# Mutating a nanobody against a BppU N-terminal domain-containing protein

The target was a BppU N-terminal domain-containing protein from *Megasphaera elsdenii*.

Target sequence: MAKIKQTTPTHDFVVPQGEDFIFQLKLYTGDNTGKQPLNITGYQFRCEVREEAGDDSPAMTADCHIVNNVSGIVEIHFKADDSDTLELDGTYYGELSQYTYDVFEVDSDGLEKRILCGYLYVSPSVSNR

Starting nanobody, numbered sequentially: QVQLQESGGGLVQPGGSLRLSCAASGLSVSTNTMGWFRQAPGKEREFVAMISGGGGRTDYADSVKGRFTISRDNGKNTVYLQMDSLKPEDTAVYYCAAQELVSRGNTFEILRPSWGQGTQVTVSS

Co-folded model of the target and the binder:
């Protein structure tokens, strides 16, 4: 974790393996004096999941797509098929496997900023798929 | 709306200690990511420490690991930076920062950071 050098909002998710898990981010500009929706026209987003930060490659990558560019709304989708490929240690739904994730925005000039991070806890499926 | 007020800065000899405080209003320190940054004259503002909402996970700049400790008191809605073994290189204005994350179901609002006005820390003879 040597090079995380800015404050990023954190949130931890519990995601059942083999289930599509979808959430939205609403991005705002502003500071102490004001808050306005961020226009994300021309932005790109990336969300990677790893067993440990610093792993050479992600365990899975979420789909990110802009839902409303003027209102700053982007949708992050952990696909059922992708999480279904994860090798979990747990066999009971409450026996979670811990991953780390982050979401990066890439603005229209190519500048990257981490906008969300945290743990992704994956719950084993009871049903075979 | 969100206001952050730092205190506890001052002049201290090398090897000494200080505790900075950041009193917050307009947001809860227990549920939001809080951090400390510093800026020395002529330098860019740099990350020092953070504490996440909820579980209170912490992270530190390499230059302060083992010497600085971030903590919070949810009852006082205040974040602290305990600074031990201070060095002249630690001289800077220290800023408290807050990263609001507001959730409603599966929608998360991400706001740009709120900043305090800063408190001066000087480590020198």
């Amino acid at each position: 974790m040597a090079k995380i050098k800015q404050t990023t909002p954190t949130h931890d998710f519990v995601v059942p393996q083999g289930e599509d898990f979808i959430f939205q981010l609403k991005l705002y500009t502003g500071d102490n004096t004001g808050k306005q929706p961020l226009n994300i026209t021309g932005y790109q987003f990336r969300c990677e999941v790893r067993e440990e930060a610093g792993d050479d490659s992600p365990a899975m990558t979420a789909d990110c797509h802009i839902v409303n560019n003027v209102s700053g709304i982007v949708e992050i989708h952990f696909k059922a098929d992708d999480s279904d490929t994860l090798e979990l240690d747990g066999t009971y739904y409450g026996e979670l496997s811990q991953y780390t994730y982050d979401v990066f925005e890439v603005d229209s000039d190519g500048l990257e900023k981490r906008i969300l991070c945290g743990y992704l806890y994956v719950s084993p499926s009871v049903s075979n798929r | 709306q969100v206001q952050l007020q730092e205190s506890g800065g001052g002049l201290v000899q090398p090897g000494g200690s200080l505790r900075l405080s950041c009193a917050a209003s307009g947001l809860s320190v227990s549920t939001n990511t809080m951090g400390w940054f510093r800026q020395a004259p002529g330098k860019e503002r740099e990350f020092v420490a953070m504490i996440s909402g909820g579980g209170g996970r912490t992270d530190y700049a390499d230059s302060v690991k083992g010497r600085f400790t971030i903590s919070r008191d949810n009852g006082k809605n205040t974040v602290y930076l305990q600074m031990d073994s201070l060095k002249p290189e630690d001289t800077a204005v220290y800023y408290c920062a807050a990263q609001e994350l507001v959730s409603r179901g599966n929608t998360f609002e991400i706001l740009r950071p709120s900043w305090g006005q800063g408190t001066q820390v000087t480590v020198s003879s």

Every structure and every change in binding described here was predicted, and none was measured.

## CDR1 and CDR3 along the target's N-terminal loop

The first design carried Thr33→Ile in CDR1, where the threonine rested against target Thr7. The mutation produced much weaker predicted binding. No reliable pose emerged, so the cause was uncertain, although isoleucine adds bulk and removes a hydroxyl. The starting nanobody remained the parent, the design on which further mutations were made.

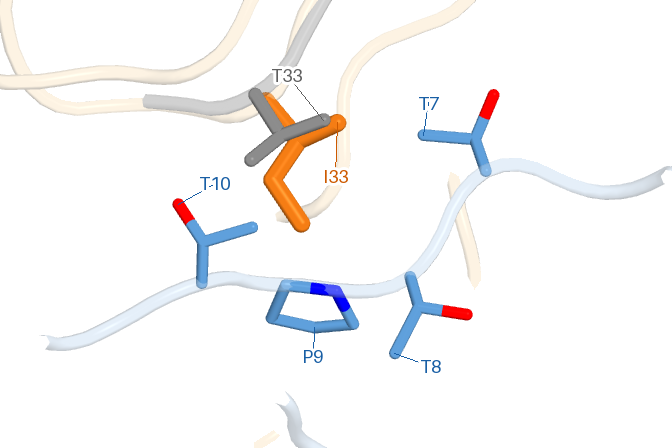
Thr33→Ile laid onto the parent's pose near target Thr7 to Thr10, with the old side chain gray, the new one orange and target residues blue. These views use one predicted model apiece and draw its polar contacts as dashes; the text follows the consensus of the predictions, so the two can differ.

Leu101→Gly + Asn106→Phe altered CDR3. Leu101 touched target Pro9, His11 and Leu116, while Asn106 lay against target Phe23, hydrogen-bonded to the Ile22 backbone and paired its own backbone with Gln24. The resulting nanobody was predicted to bind far more loosely than the parent and was dropped. It could not be placed with confidence, and neither mutation could be blamed individually.

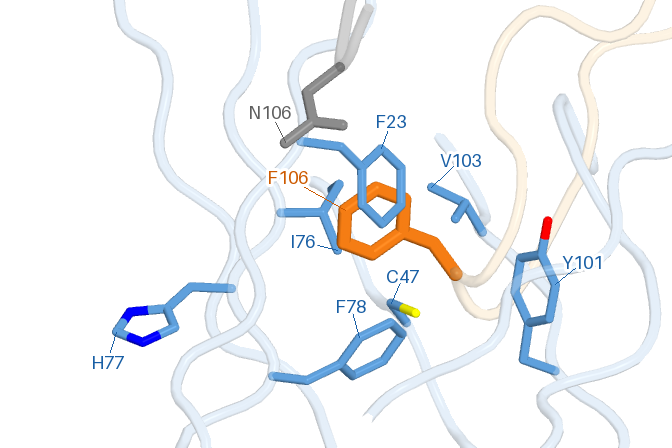
Asn106→Phe laid onto the parent's pose, with target residues including Phe23, Ile76 and Phe78.

Leu101→Phe + Asn106→Lys replaced the same residues, putting a ring where leucine met target Pro9 and a charge beside target Phe23. In the prediction, this change seemed to hurt, and it was discarded. Again there was no dependable pose to explain the loss.

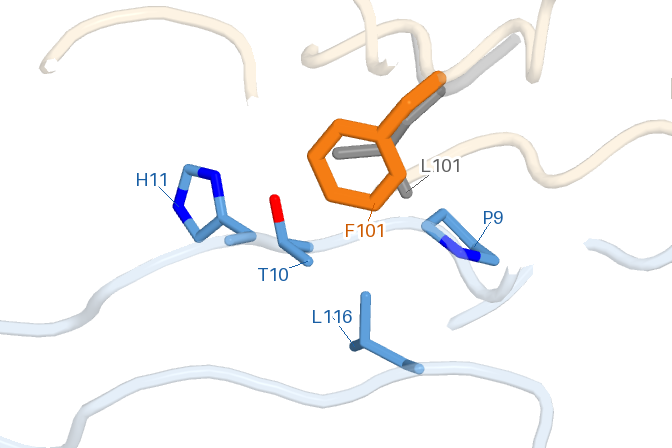
Leu101→Phe beside target Pro9, Thr10, His11 and Leu116.

Gly35→Ala added a methyl group to a CDR1 residue that only grazed target Thr7. Essentially no effect on affinity was predicted, and the parent was retained. Alanine scarcely reached Thr7 either, suggesting that it was too short to matter.

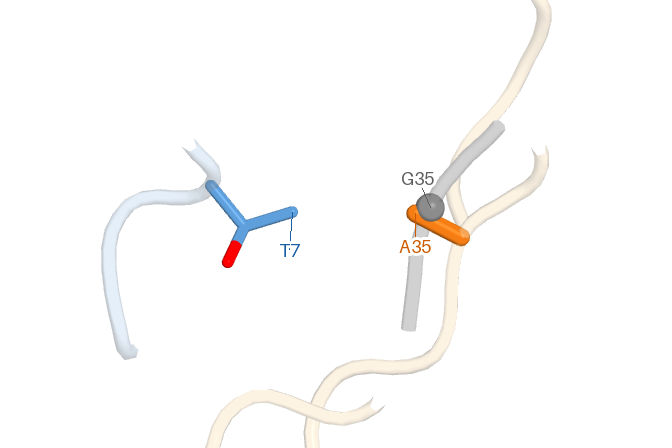
Gly35→Ala near target Thr7.

Gly35→His put a larger side chain at that same marginal contact. Placed in the parent, it shifted predicted binding favorably and was carried forward. Histidine lay against target Thr7, apparently filling space that glycine and alanine left empty. Binder Gln99 also gained a hydrogen bond to Thr7, and framework Glu44 a salt bridge with target Lys5, although binder Thr33 lost its hold on Thr7.

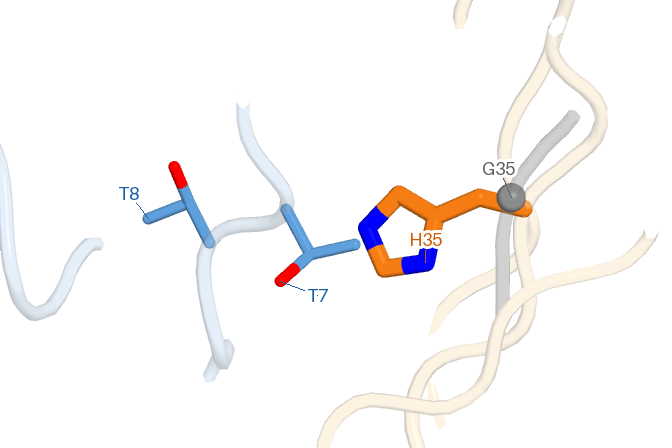
Gly35→His beside target Thr7 and Thr8.

## CDR3 at the target's strand and neighboring loops

Phe108→Val changed a CDR3 residue whose ring sat among target His11, Phe13 and Phe23 and whose backbone paired with target Gln24 and Lys26. The mutation produced weaker computed binding and was not kept. Valine preserved the backbone pairing and touched His11 and Leu25, but reached neither phenylalanine. This aromatic patch probably needed a larger side chain.

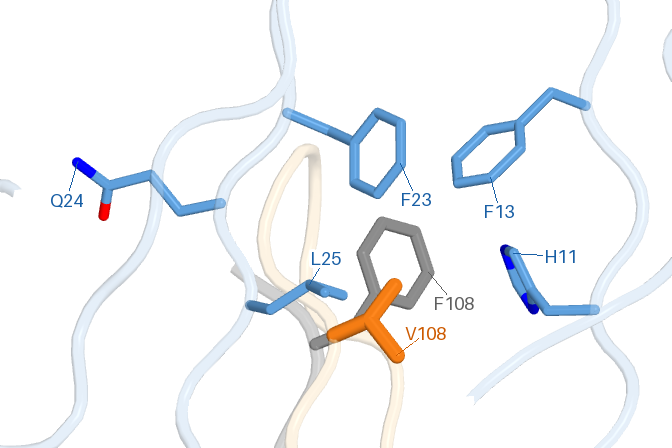
Phe108→Val among target His11, Phe13, Phe23, Gln24 and Leu25.

Pro113→Ala removed a CDR3 proline that contacted target Thr7. This design was predicted to be a much looser binder than the parent and was set aside. No trustworthy pose was found. Because proline restricts the backbone, it may have held the loop in shape as well as supplying a contact.

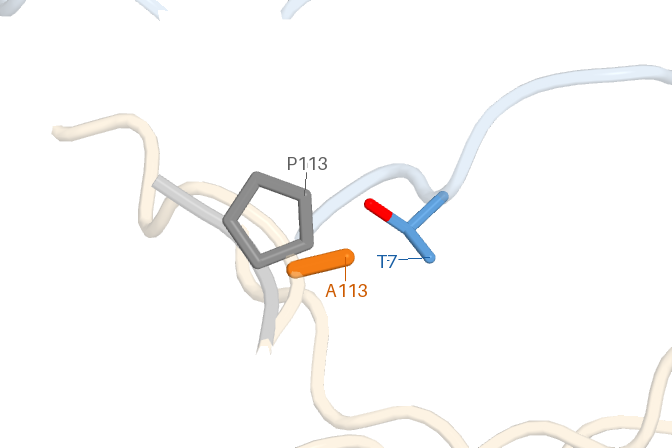
Pro113→Ala laid onto the parent's pose beside target Thr7.

Phe108→Tyr added a hydroxyl to the ring that met target His11, Phe13 and Phe23. The change seemed to do little to predicted binding, so phenylalanine stayed. Tyrosine kept those contacts and the backbone pairing, and its hydroxyl found no hydrogen-bond partner on the target. Taken with the valine result, this suggested that the ring was what counted.

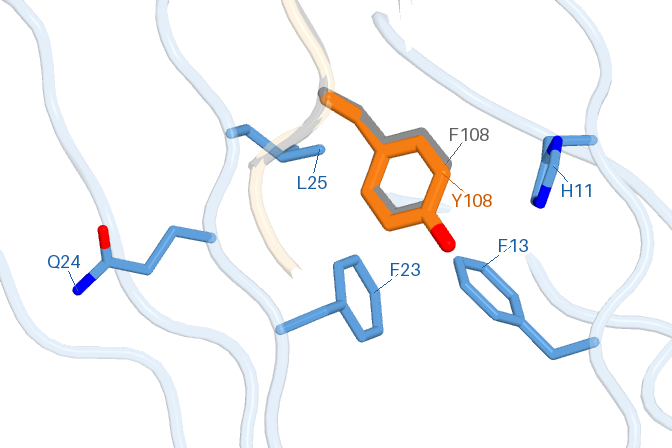
Phe108→Tyr among target His11, Phe13, Phe23, Gln24 and Leu25.

Leu101→Tyr replaced the leucine lying across target Pro9, His11 and Leu116. The predicted effect on affinity was detrimental, and the parent stood. Tyrosine still touched Pro9 and formed hydrogen bonds to His11 and the Thr10 backbone, but lost Leu116, while binder Ile110 lost target Ile115. The new polar contacts may not have repaid the disturbed nonpolar packing.

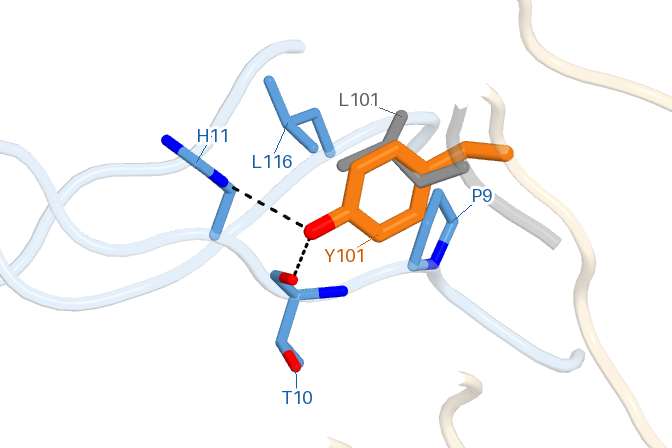
Leu101→Tyr beside target Pro9, Thr10, His11 and Leu116.

## The target's loops around Thr7 and Gly30

Gln99→Thr + Arg112→Lys changed separate parts of CDR3. Gln99 hydrogen-bonded to target Thr7 and lay along Thr7 to Pro9; Arg112 touched target Gly30, Asn32 and Gly34 and hydrogen-bonded to the Asp31 backbone. Together, the mutations shifted predicted binding strongly in the nanobody's favor, and this design became the parent.

Thr99 hydrogen-bonded to both the side chain and the backbone of target Thr7 while still touching Pro9, and Lys112 settled against target Thr29 and Gly30. A short hydroxyl-bearing side chain may anchor the loop with less loss of flexibility than glutamine, but neither mutation was tested alone.

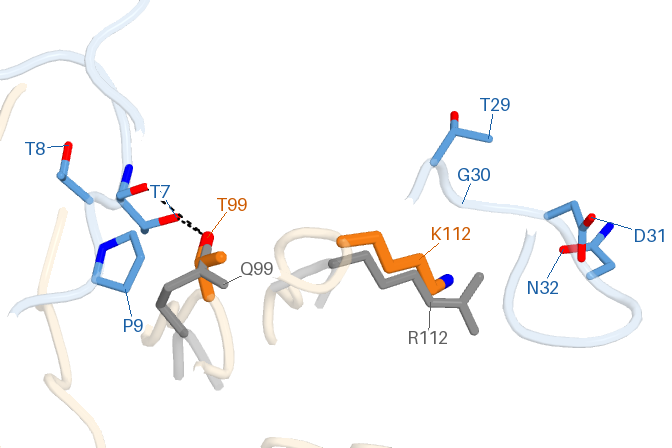
Gln99→Thr + Arg112→Lys with target Thr7 to Pro9 and Thr29 to Asn32.

Thr33→Asn revisited CDR1, where the threonine now touched and hydrogen-bonded to target Thr10. It produced much weaker predicted binding and was rejected. Asparagine hardly reached Thr10, the pose moved, and binder Thr99 lost a hydrogen bond to target Thr7 and its contact with Pro9. Polarity alone apparently could not substitute for threonine's shape.

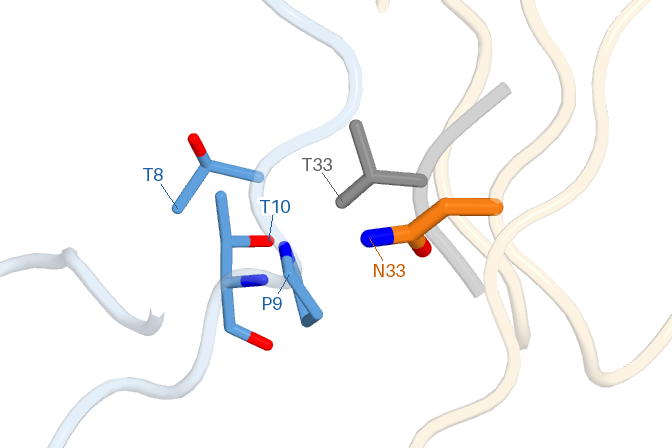
Thr33→Asn near target Thr8, Pro9 and Thr10.

Leu111→Phe enlarged a CDR3 side chain that rested on target Tyr28 and Lys35. The resulting nanobody was predicted to bind more tightly and became the new parent. Phenylalanine kept those partners and also reached target Asp31 and Asn32, so its flat ring probably covered the loop more fully. The gain came even though binder Leu101 lost target His11 and Leu116, and binder Ile110 lost Ile115, suggesting that these contacts were not indispensable.

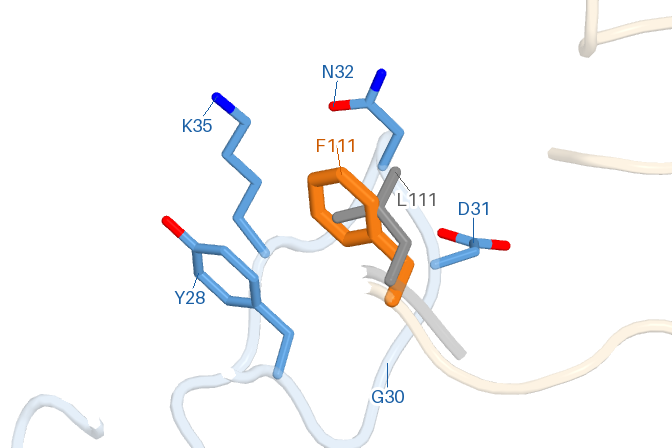
Leu111→Phe beside target Tyr28, Gly30, Asp31, Asn32 and Lys35.

His35→Gly + Lys112→Arg restored starting residues. His35 lay against target Thr7, while Lys112 touched target Gly30 and Asp31 and made a backbone hydrogen bond with Gly30. The change seemed to hurt predicted binding badly, and the parent was kept.

Glycine again only skimmed Thr7, and binder Thr33 moved from target Thr10 toward Thr7 and Thr8. Arginine gained a salt bridge with target Glu105 but came close to the like charge of target Lys113. Losing histidine probably contributed, given its earlier benefit, though arginine's share could not be separated.

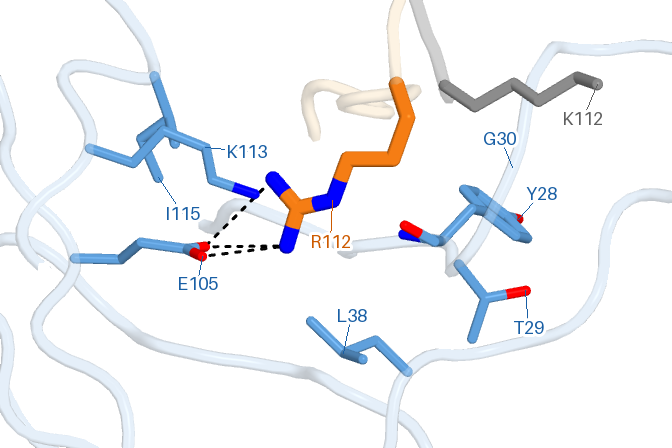
Lys112→Arg among target residues including Tyr28, Thr29, Gly30, Glu105 and Lys113.

## Contacts with target Thr10 and Phe23

Thr33→Tyr placed a large ring where the binder's threonine touched and hydrogen-bonded to target Thr10. The predicted effect on affinity was severely detrimental, and the mutation was dropped. Tyrosine contacted Thr10 without the hydrogen bond, and framework Trp115 lost target Thr7. Its hydroxyl presumably sat too far out to do the same job.

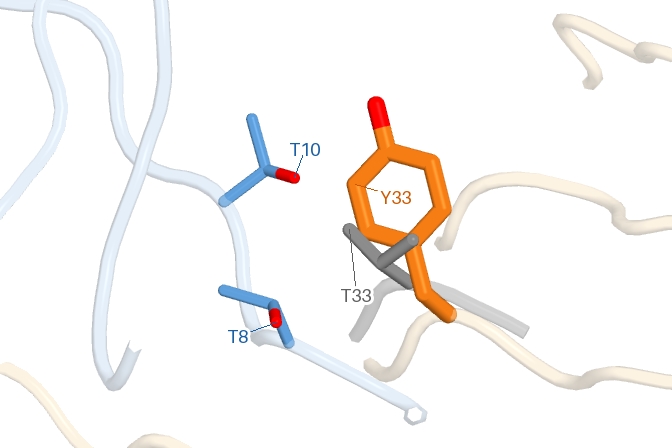
Thr33→Tyr near target Thr8 and Thr10.

Thr33→Val exchanged the hydroxyl for a methyl at the same Thr10 contact. Placed in the parent, it shifted predicted binding unfavorably, so threonine stayed. Valine touched target Pro9 and Thr10 but could not hydrogen-bond through its side chain, and binder Thr99 lost a hydrogen bond to target Thr7. Because valine closely matches threonine in shape, the loss suggested that the hydroxyl itself mattered.

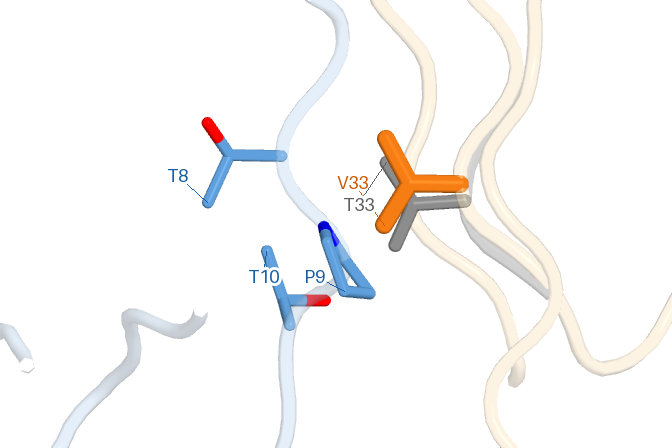
Thr33→Val beside target Thr8, Pro9 and Thr10.

Asn106→Leu changed the CDR3 residue that lay against target Phe23 and paired its backbone with target Gln24. It left predicted binding about the same and was not adopted. Leucine retained those interactions and added target Phe21, a contact that brought no evident gain. The backbone pairing may have mattered more than the choice between these similarly sized side chains.

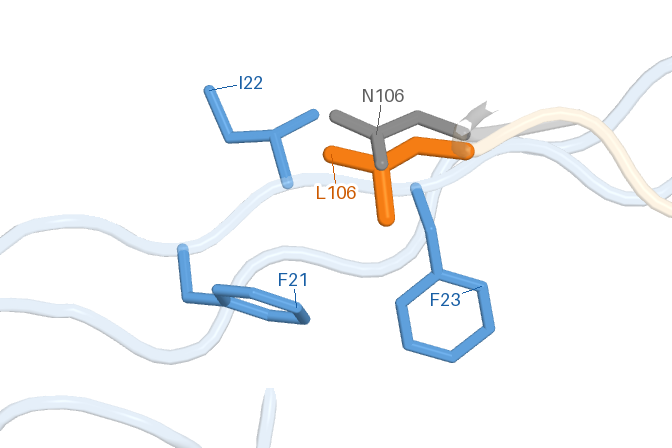
Asn106→Leu beside target Phe21, Ile22 and Phe23.

## What the target favored

The best design carried Gly35→His + Gln99→Thr + Leu111→Phe + Arg112→Lys. It was predicted to bind far better than the starting nanobody, with a confidently modelled interface.

Its sequence was: QVQLQESGGGLVQPGGSLRLSCAASGLSVSTNTMHWFRQAPGKEREFVAMISGGGGRTDYADSVKGRFTISRDNGKNTVYLQMDSLKPEDTAVYYCAATELVSRGNTFEIFKPSWGQGTQVTVSS

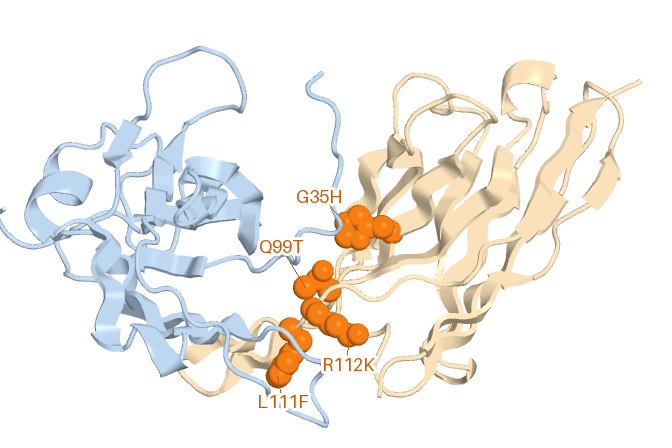
The final complex, with the target pale blue, the binder pale orange and side chains that differ from the start as orange spheres.

The predictions favored a close fit around target Thr7 to Thr10. On the binder, this meant histidine to fill position 35, proline at 113, leucine over tyrosine at 101, and threonine at 33, where both compact shape and a hydroxyl seemed necessary. Thr99 and Lys112 were favored as a pair.

The favored designs also paired the backbone of binder residues 106, 108 and 110 with target Gln24, Lys26 and Tyr28. Position 108 needed an aromatic ring against target His11, Phe13 and Phe23, and phenylalanine at 111 covered the target's Tyr28 to Lys35 region. Position 106 accepted asparagine or leucine. Salt bridges from binder Arg57 to target Asp12 and from binder Glu109 to target Lys35 persisted but were never tested.

The predictions argued against replacing Thr33 or Pro113, shrinking position 35 or 108, and assuming that an added hydrogen bond or salt bridge would improve binding.